# Mutating a nanobody against a DUF1330 domain protein

The target is a DUF1330 domain-containing protein, named for a domain of unknown function. The site combines a helical surface with neighbouring strands and loops, and the binder is a 118-residue nanobody.

Target sequence: MSKGYWVVAYRSISDPAKSAAYVKLAVPVVEKAKGRFLTLGGQVVAHEAGVAERTVVIEFDSFELAVATHDSEDYQKALTVLGDGADRDFRIVEGAD

Starting nanobody: EVKLVESGGGLVQPGGSLRLSCAASGFDFDVYLMGWYRQTPGKQRDLVADIFTATFIRYGDSVKGRFTISRDNTKNTVYLQMNSLKPEDTAVYYCAAQSLVLTGLRYWGQGTQVTVSS

Predicted structure:
């Protein structure tokens, strides 16, 4: 099975407290699904239409698992906590393997 | 003001043990990836271990099985238990805090010397 990837490029973080509360809920969900953080809070360089903001890349054992993790009850609860605290380009993409 | 204060370094014989502590203040400890890095003169800082939760822990290959990282979020403190120490573990050990909310934000402690002398 091909891997699955969350590619989450932030455009802005308008409420850091909501973002922090989201992280506390979302990271355990990713861990339970055995997701692997390929990037985690590091520096970002942007070109063209890119934005030099937080960019998270997470690898899952399959595309189906990546989608299911996003759709899970616990992740959806984390999204409710985030609310309007960040504006994100959130993509789930199938790996090339 | 952000502060990371390391303690527990020192001189120890090969095969010995040390426990490093890092007391943190000035940020929301719960949402920081806490870690230990080490550096020898003229080289880059190498990851020794980092920890976000009790189940999100990473170790450098050379320390797996000998070192144990842990954190106590009620005390804002991260620990490194170093067992079976070897001369190649001699370095300055730095506490690091990496924000998981703000992009590229990382803090460093002053470092504590660990010397493993044959």

Every structure and binding effect described here is computed, not measured. Residues are numbered sequentially along each chain, not by an antibody scheme.

At the start, the nanobody's CDR1 loop meets the target's helical A20 and K24. CDR2 reaches from target V27 and E31 to F37 and L40, while CDR3 touches target residues including S19, G41 and R54. Each candidate is made from the best design so far, called the current lead, and compared with it.

Candidate 1. After S99M in CDR3, the binder is predicted to bind more loosely. Serine only grazes target G41, and methionine merely brushes target P16 and A20. Binder V101 loses its packing against A20, and binder T103 its hydrogen bond to the target's R54 backbone. The longer side chain may disturb the loop without finding a pocket, and serine stays.

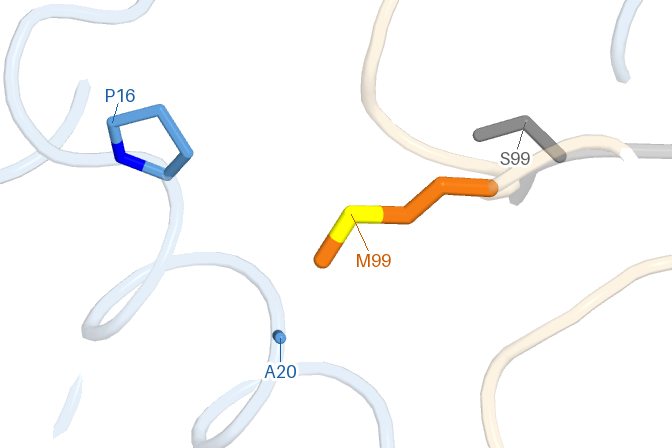
S99M beside target P16 and A20, with the old side chain in gray, the new one in orange and target residues in blue. Dashes in these pictures mark polar contacts in a single prediction; only those that persist from model to model count as bonds in the text.

Candidate 2. Judged against the current lead, the R58H variant's predicted hold is neither firmer nor looser. Neither side chain at this CDR2 position makes lasting contact with the target, which probably explains why losing the charge matters little. The starting design remains the lead.

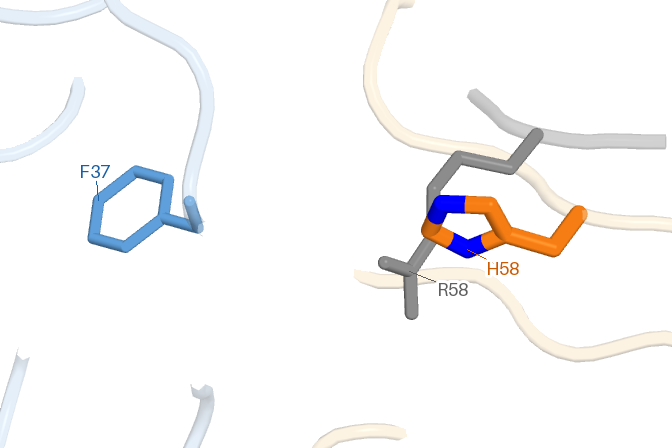
R58H, shown with target F37.

Candidate 3. With L33F in CDR1, the modelled binder appears to bind just as tightly. Unlike leucine, phenylalanine reaches target L40, and binder F52 now packs there too. However, binder T103 loses its contacts with target V44 and R54, so gains and losses may cancel. The mutation is not kept.

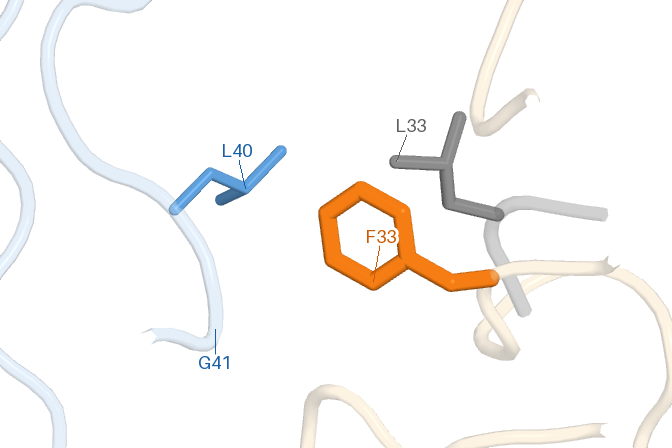
L33F, shown with target L40 and G41.

Candidate 4. The prediction is that D28N+L102N weakens binding. In CDR1, neutral asparagine gives up aspartate's salt bridge to target K24. In CDR3, position 102 has no stable contact before or after, though its neighbours lose packing against target S19 and a hydrogen bond to target R54. The missing charge pair is a plausible cause, but the two mutations cannot be separated, and both are dropped.

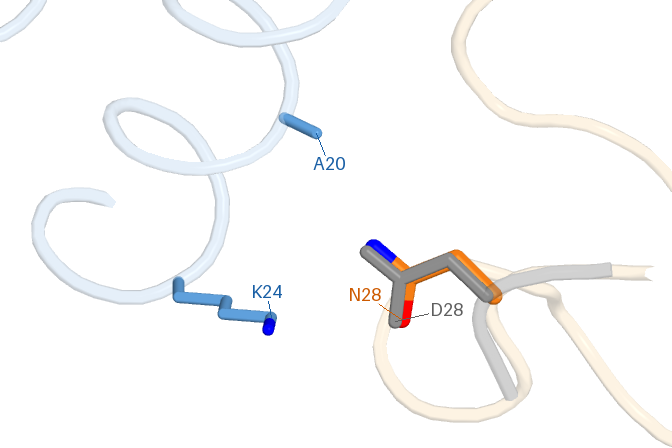
D28N, shown with target A20 and K24.

Candidate 5. T55S+F56Y in CDR2 is expected to leave the binder better able to bind. Serine keeps threonine's hydrogen bond to target E31 and also packs against it. Tyrosine, like phenylalanine, lies against the hydrophobic target pair F37 and L40, and binder F52 gains contact with L40. The loop may sit more snugly, though neither mutation can be credited alone. This pair becomes the current lead.

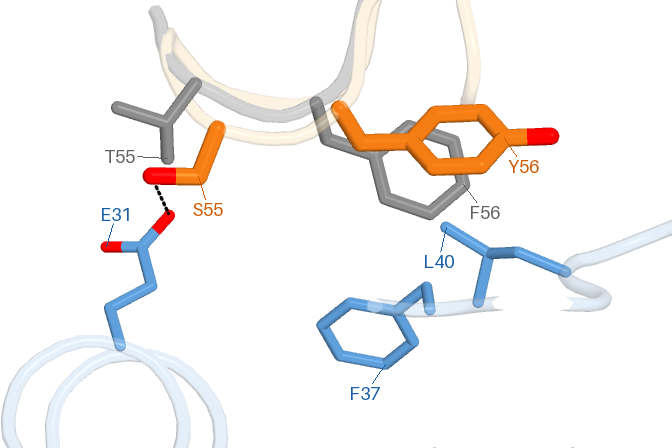
T55S+F56Y with target E31, F37 and L40, the old binder laid onto the new pose.

Candidate 6. After T103D in CDR3, the binder is predicted to bind tighter. Threonine hydrogen-bonds to target E53 and the R54 backbone, whereas aspartate has no lasting partner, so the local contacts do not explain the gain. Elsewhere, binder D30, T53 and S55 gain packing against target K24, V27 and F37 respectively. Releasing one contact point may let the other loops settle better. T103D is carried forward.

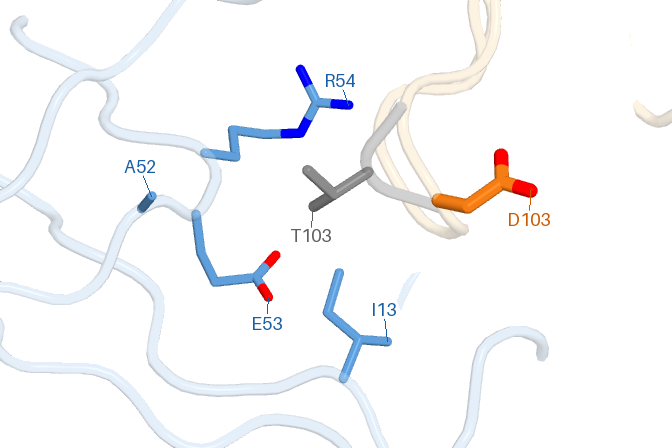
T103D, shown with target I13, A52, E53 and R54.

Candidate 7. Against the current lead, the Y56F+Q98K variant's computed hold is looser. Phenylalanine in CDR2 still covers target F37 and L40. Lysine in CDR3 keeps glutamine's hydrogen bond to the target's G41 backbone but no longer packs against that residue. This candidate alone cannot show which mutation is responsible, and neither is kept.

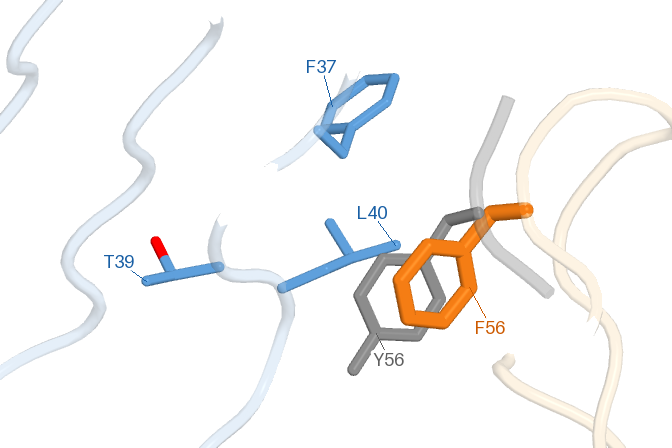
Y56F, shown with target F37, T39 and L40.

Candidate 8. With Q98K alone, the modelled binder appears to bind less tightly. Again the hydrogen bond to target G41 survives while the packing goes, and binder L100 loses contact with target R54. A neutral amide may fit this loop better than a positive charge, given the target's arginine in the same region. Q98K could therefore account for the previous result without any cost from Y56F. Glutamine stays.

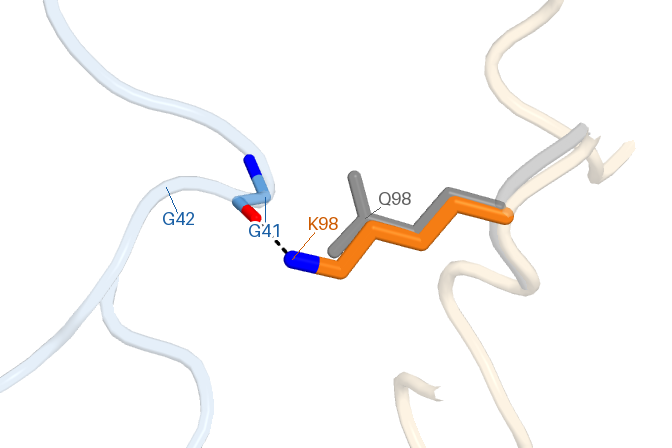
Q98K, shown with target G41 and G42.

Candidate 9. The prediction is that V101I in CDR3 leaves binding essentially unchanged. Isoleucine keeps valine's packing against target S19 and A20 and extends to P16, but binder Q98 and L100 lose packing against target G41 and R54. The helical surface seems to tolerate an extra carbon without rewarding it, and valine stays.

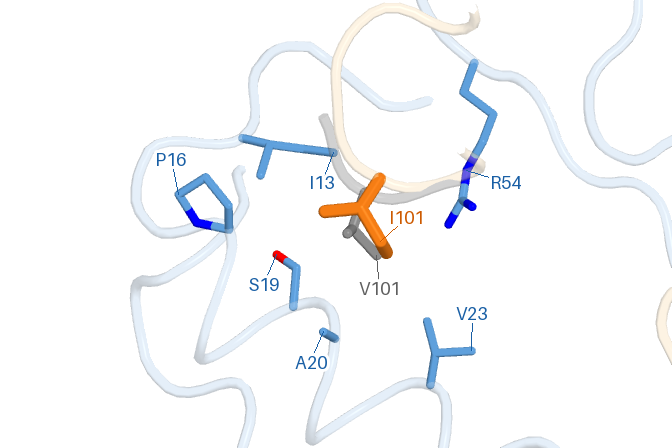
V101I, shown with target I13, P16, S19, A20, V23 and R54.

Candidate 10. Y56G is expected to leave the binder far less able to bind. Tyrosine's ring rests on target F37 and L40, while glycine scarcely reaches F37, and neighbouring binder S55 loses its contact there too. Removing the side chain probably uncovers a hydrophobic patch and makes CDR2 more flexible. The lead is unchanged.

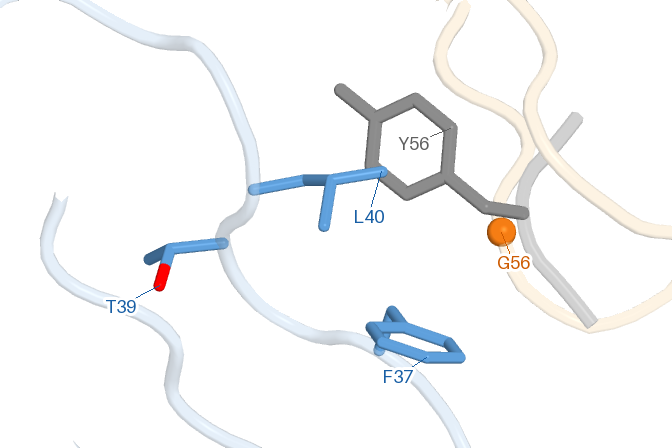
Y56G, shown with target F37, T39 and L40.

Candidate 11. After Y56R, the binder is predicted to bind more loosely. Arginine retains the packing against target L40 but loses F37. Its long side chain offers some nonpolar surface, yet a flexible, charged residue is probably a poor substitute for an aromatic ring on this patch. Tyrosine stays.

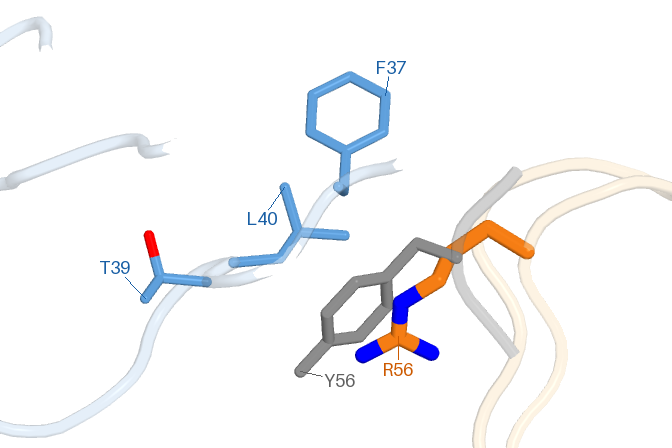
Y56R, shown with target F37, T39 and L40.

Candidate 12. Compared with the current lead, the V101F variant has a looser predicted hold. Phenylalanine trades valine's contacts with target S19 and A20 for V23 and R54, while binder D30 and S55 lose packing in the other loops. The ring may be too bulky for a spot that accepts valine or isoleucine, and it is not kept.

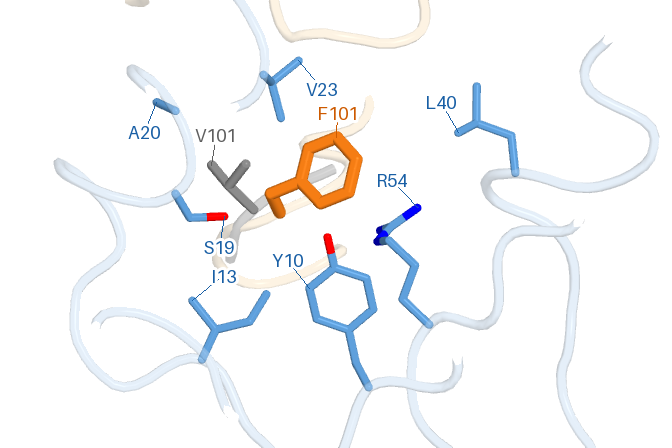
V101F, shown with target residues including S19, A20, V23 and R54.

Candidate 13. With L102I in CDR3, the modelled binder appears to bind more tightly. Leucine by now packs against target P16, and isoleucine does the same. The only new interaction puts binder D103 near the like-charged target E53, normally unfavorable, so the contacts do not explain the gain. Branching closer to the backbone may help steady the loop. L102I joins the current lead.

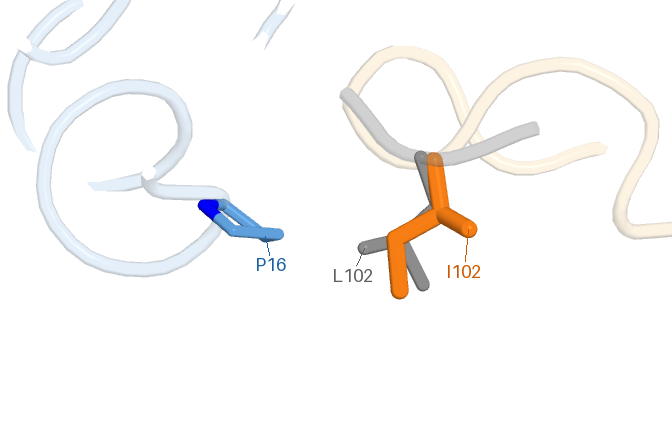
L102I, shown with target P16.

Candidate 14. The expectation is that S99P weakens binding. In the current lead, the backbone of binder S99 hydrogen-bonds to target R54, and proline loses that bond without adding any stable contact. Proline restricts backbone angles and has no amide hydrogen, so it probably cannot support the same loop geometry. Serine stays.

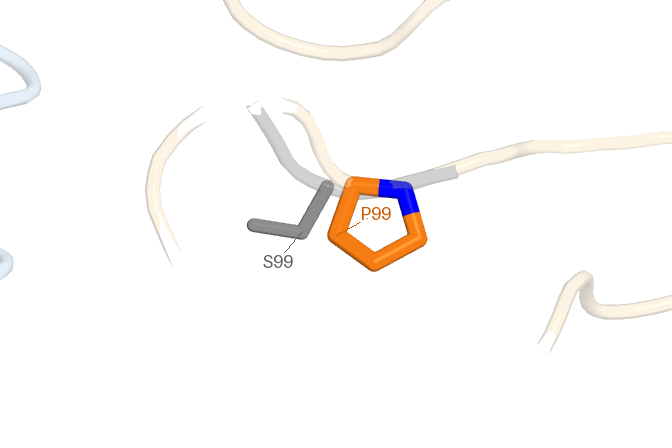
S99P, with no target residue close enough to be drawn.

Candidate 15. V31L in CDR1 is predicted to leave the binder far less able to bind. Both side chains sit against target A20, V23 and K24, so the local contacts do not account for so large a drop. Binder I102 does lose target P16, suggesting that the longer leucine may prop the nanobody away from the helix. Valine stays.

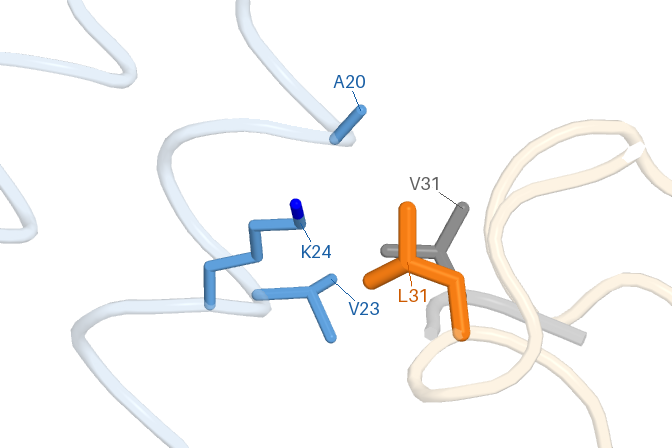
V31L, shown with target A20, V23 and K24.

Candidate 16. After Y56K, the binder is expected to bind much more loosely. Lysine still touches target F37 and L40, but binder S55 and I102 lose their packing against target F37 and P16. Together with glycine and arginine, this suggests that reaching the patch is not enough and that a broad, uncharged ring is what suits it. The lead keeps tyrosine.

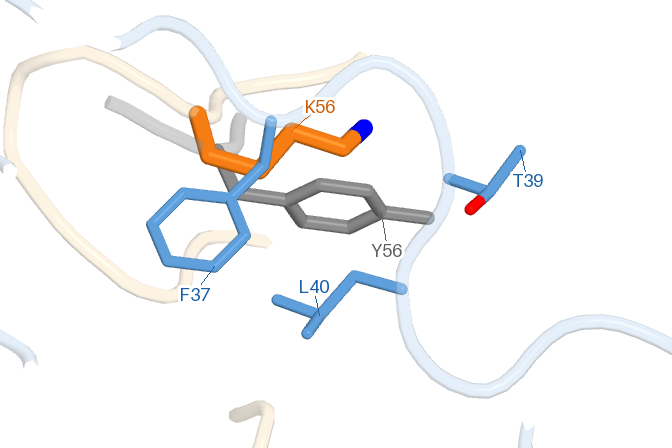
Y56K, shown with target F37, T39 and L40.

Candidate 17. Judged against the current lead, the S55Y variant's computed hold is looser. Serine now hydrogen-bonds to the target's G35 backbone and tucks against F37. Tyrosine gives up both and rests against target E31 instead. A short side chain probably places its hydroxyl where a long one cannot, and serine stays.

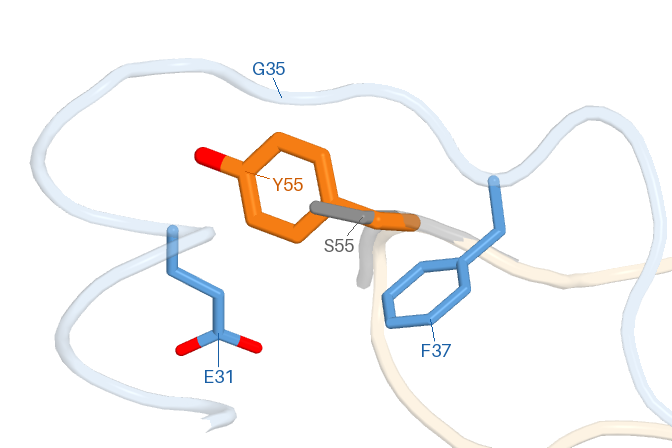
S55Y, shown with target E31, G35 and F37.

Candidate 18. With V101F, this time on the lead carrying I102, the modelled binder appears to bind less tightly. The ring keeps valine's contacts with target P16, S19 and A20 and adds I13 and V23. Touching more of the target need not mean fitting better, and crowding could explain both phenylalanine results. Valine stays.

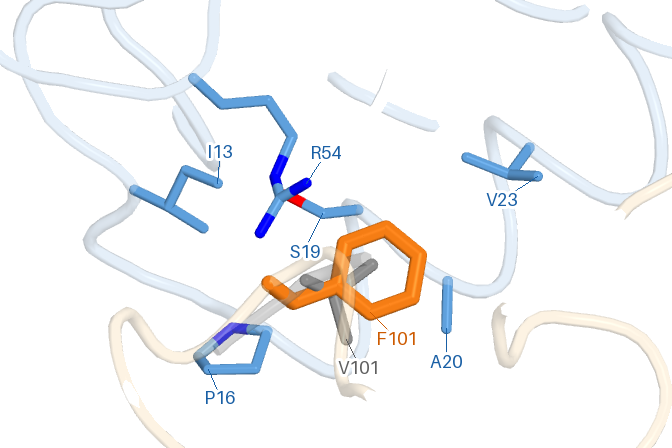
V101F, shown with target I13, P16, S19, A20, V23 and R54.

Candidate 19. The prediction is that T53N in CDR2 weakens binding. Threonine both hydrogen-bonds to target E31 and packs against V27, while asparagine keeps only the hydrogen bond. Having a hydroxyl and a methyl probably suits threonine to this boundary between polar and nonpolar surface. The mutation is not kept.

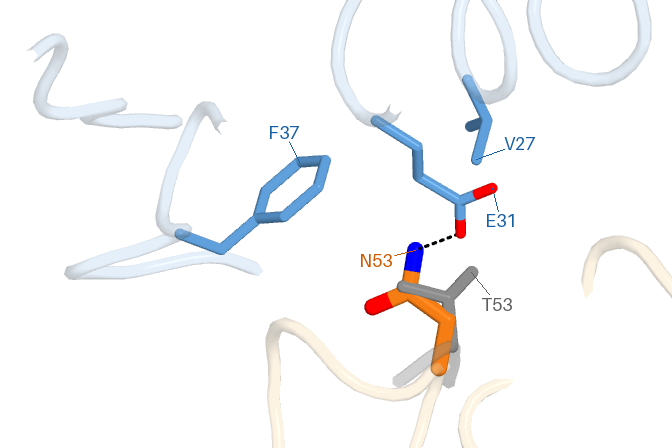
T53N, shown with target V27, E31 and F37.

The best design overall is candidate 13, which carries T55S+F56Y+L102I+T103D. It is predicted to bind far better than the starting nanobody, and its interface is modelled with confidence.

Final sequence: EVKLVESGGGLVQPGGSLRLSCAASGFDFDVYLMGWYRQTPGKQRDLVADIFTASYIRYGDSVKGRFTISRDNTKNTVYLQMNSLKPEDTAVYYCAAQSLVIDGLRYWGQGTQVTVSS

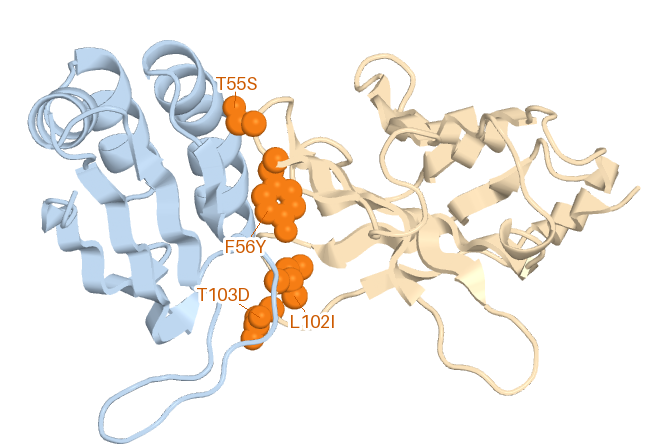
The whole final complex, with the target in pale blue, the binder in pale orange and side chains that differ from the start as orange spheres.

The predictions favor an aromatic ring at binder position 56, covering target F37 and L40, with binder F52 and L100 also against L40. Along the target's helical surface they favor compact, branched binder residues: V31 against A20, V23 and K24, valine or isoleucine at 101 against S19 and A20, and I102 against P16.

The favored polar contacts join binder T53 to target E31, a small binder S55 to the target's G35 backbone, and a neutral binder Q98 to the target's G41 backbone. The backbones of binder S99 and L100 bond to target R54. Binder D28 pairs with target K24, though its value is never tested alone, and aspartate is preferred to threonine at 103 for reasons the contacts leave unclear.

The predictions disfavor glycine or a positive charge at binder position 56, lysine at 98, methionine or proline at 99, asparagine at 53, leucine at 31, and large rings at 55 or 101.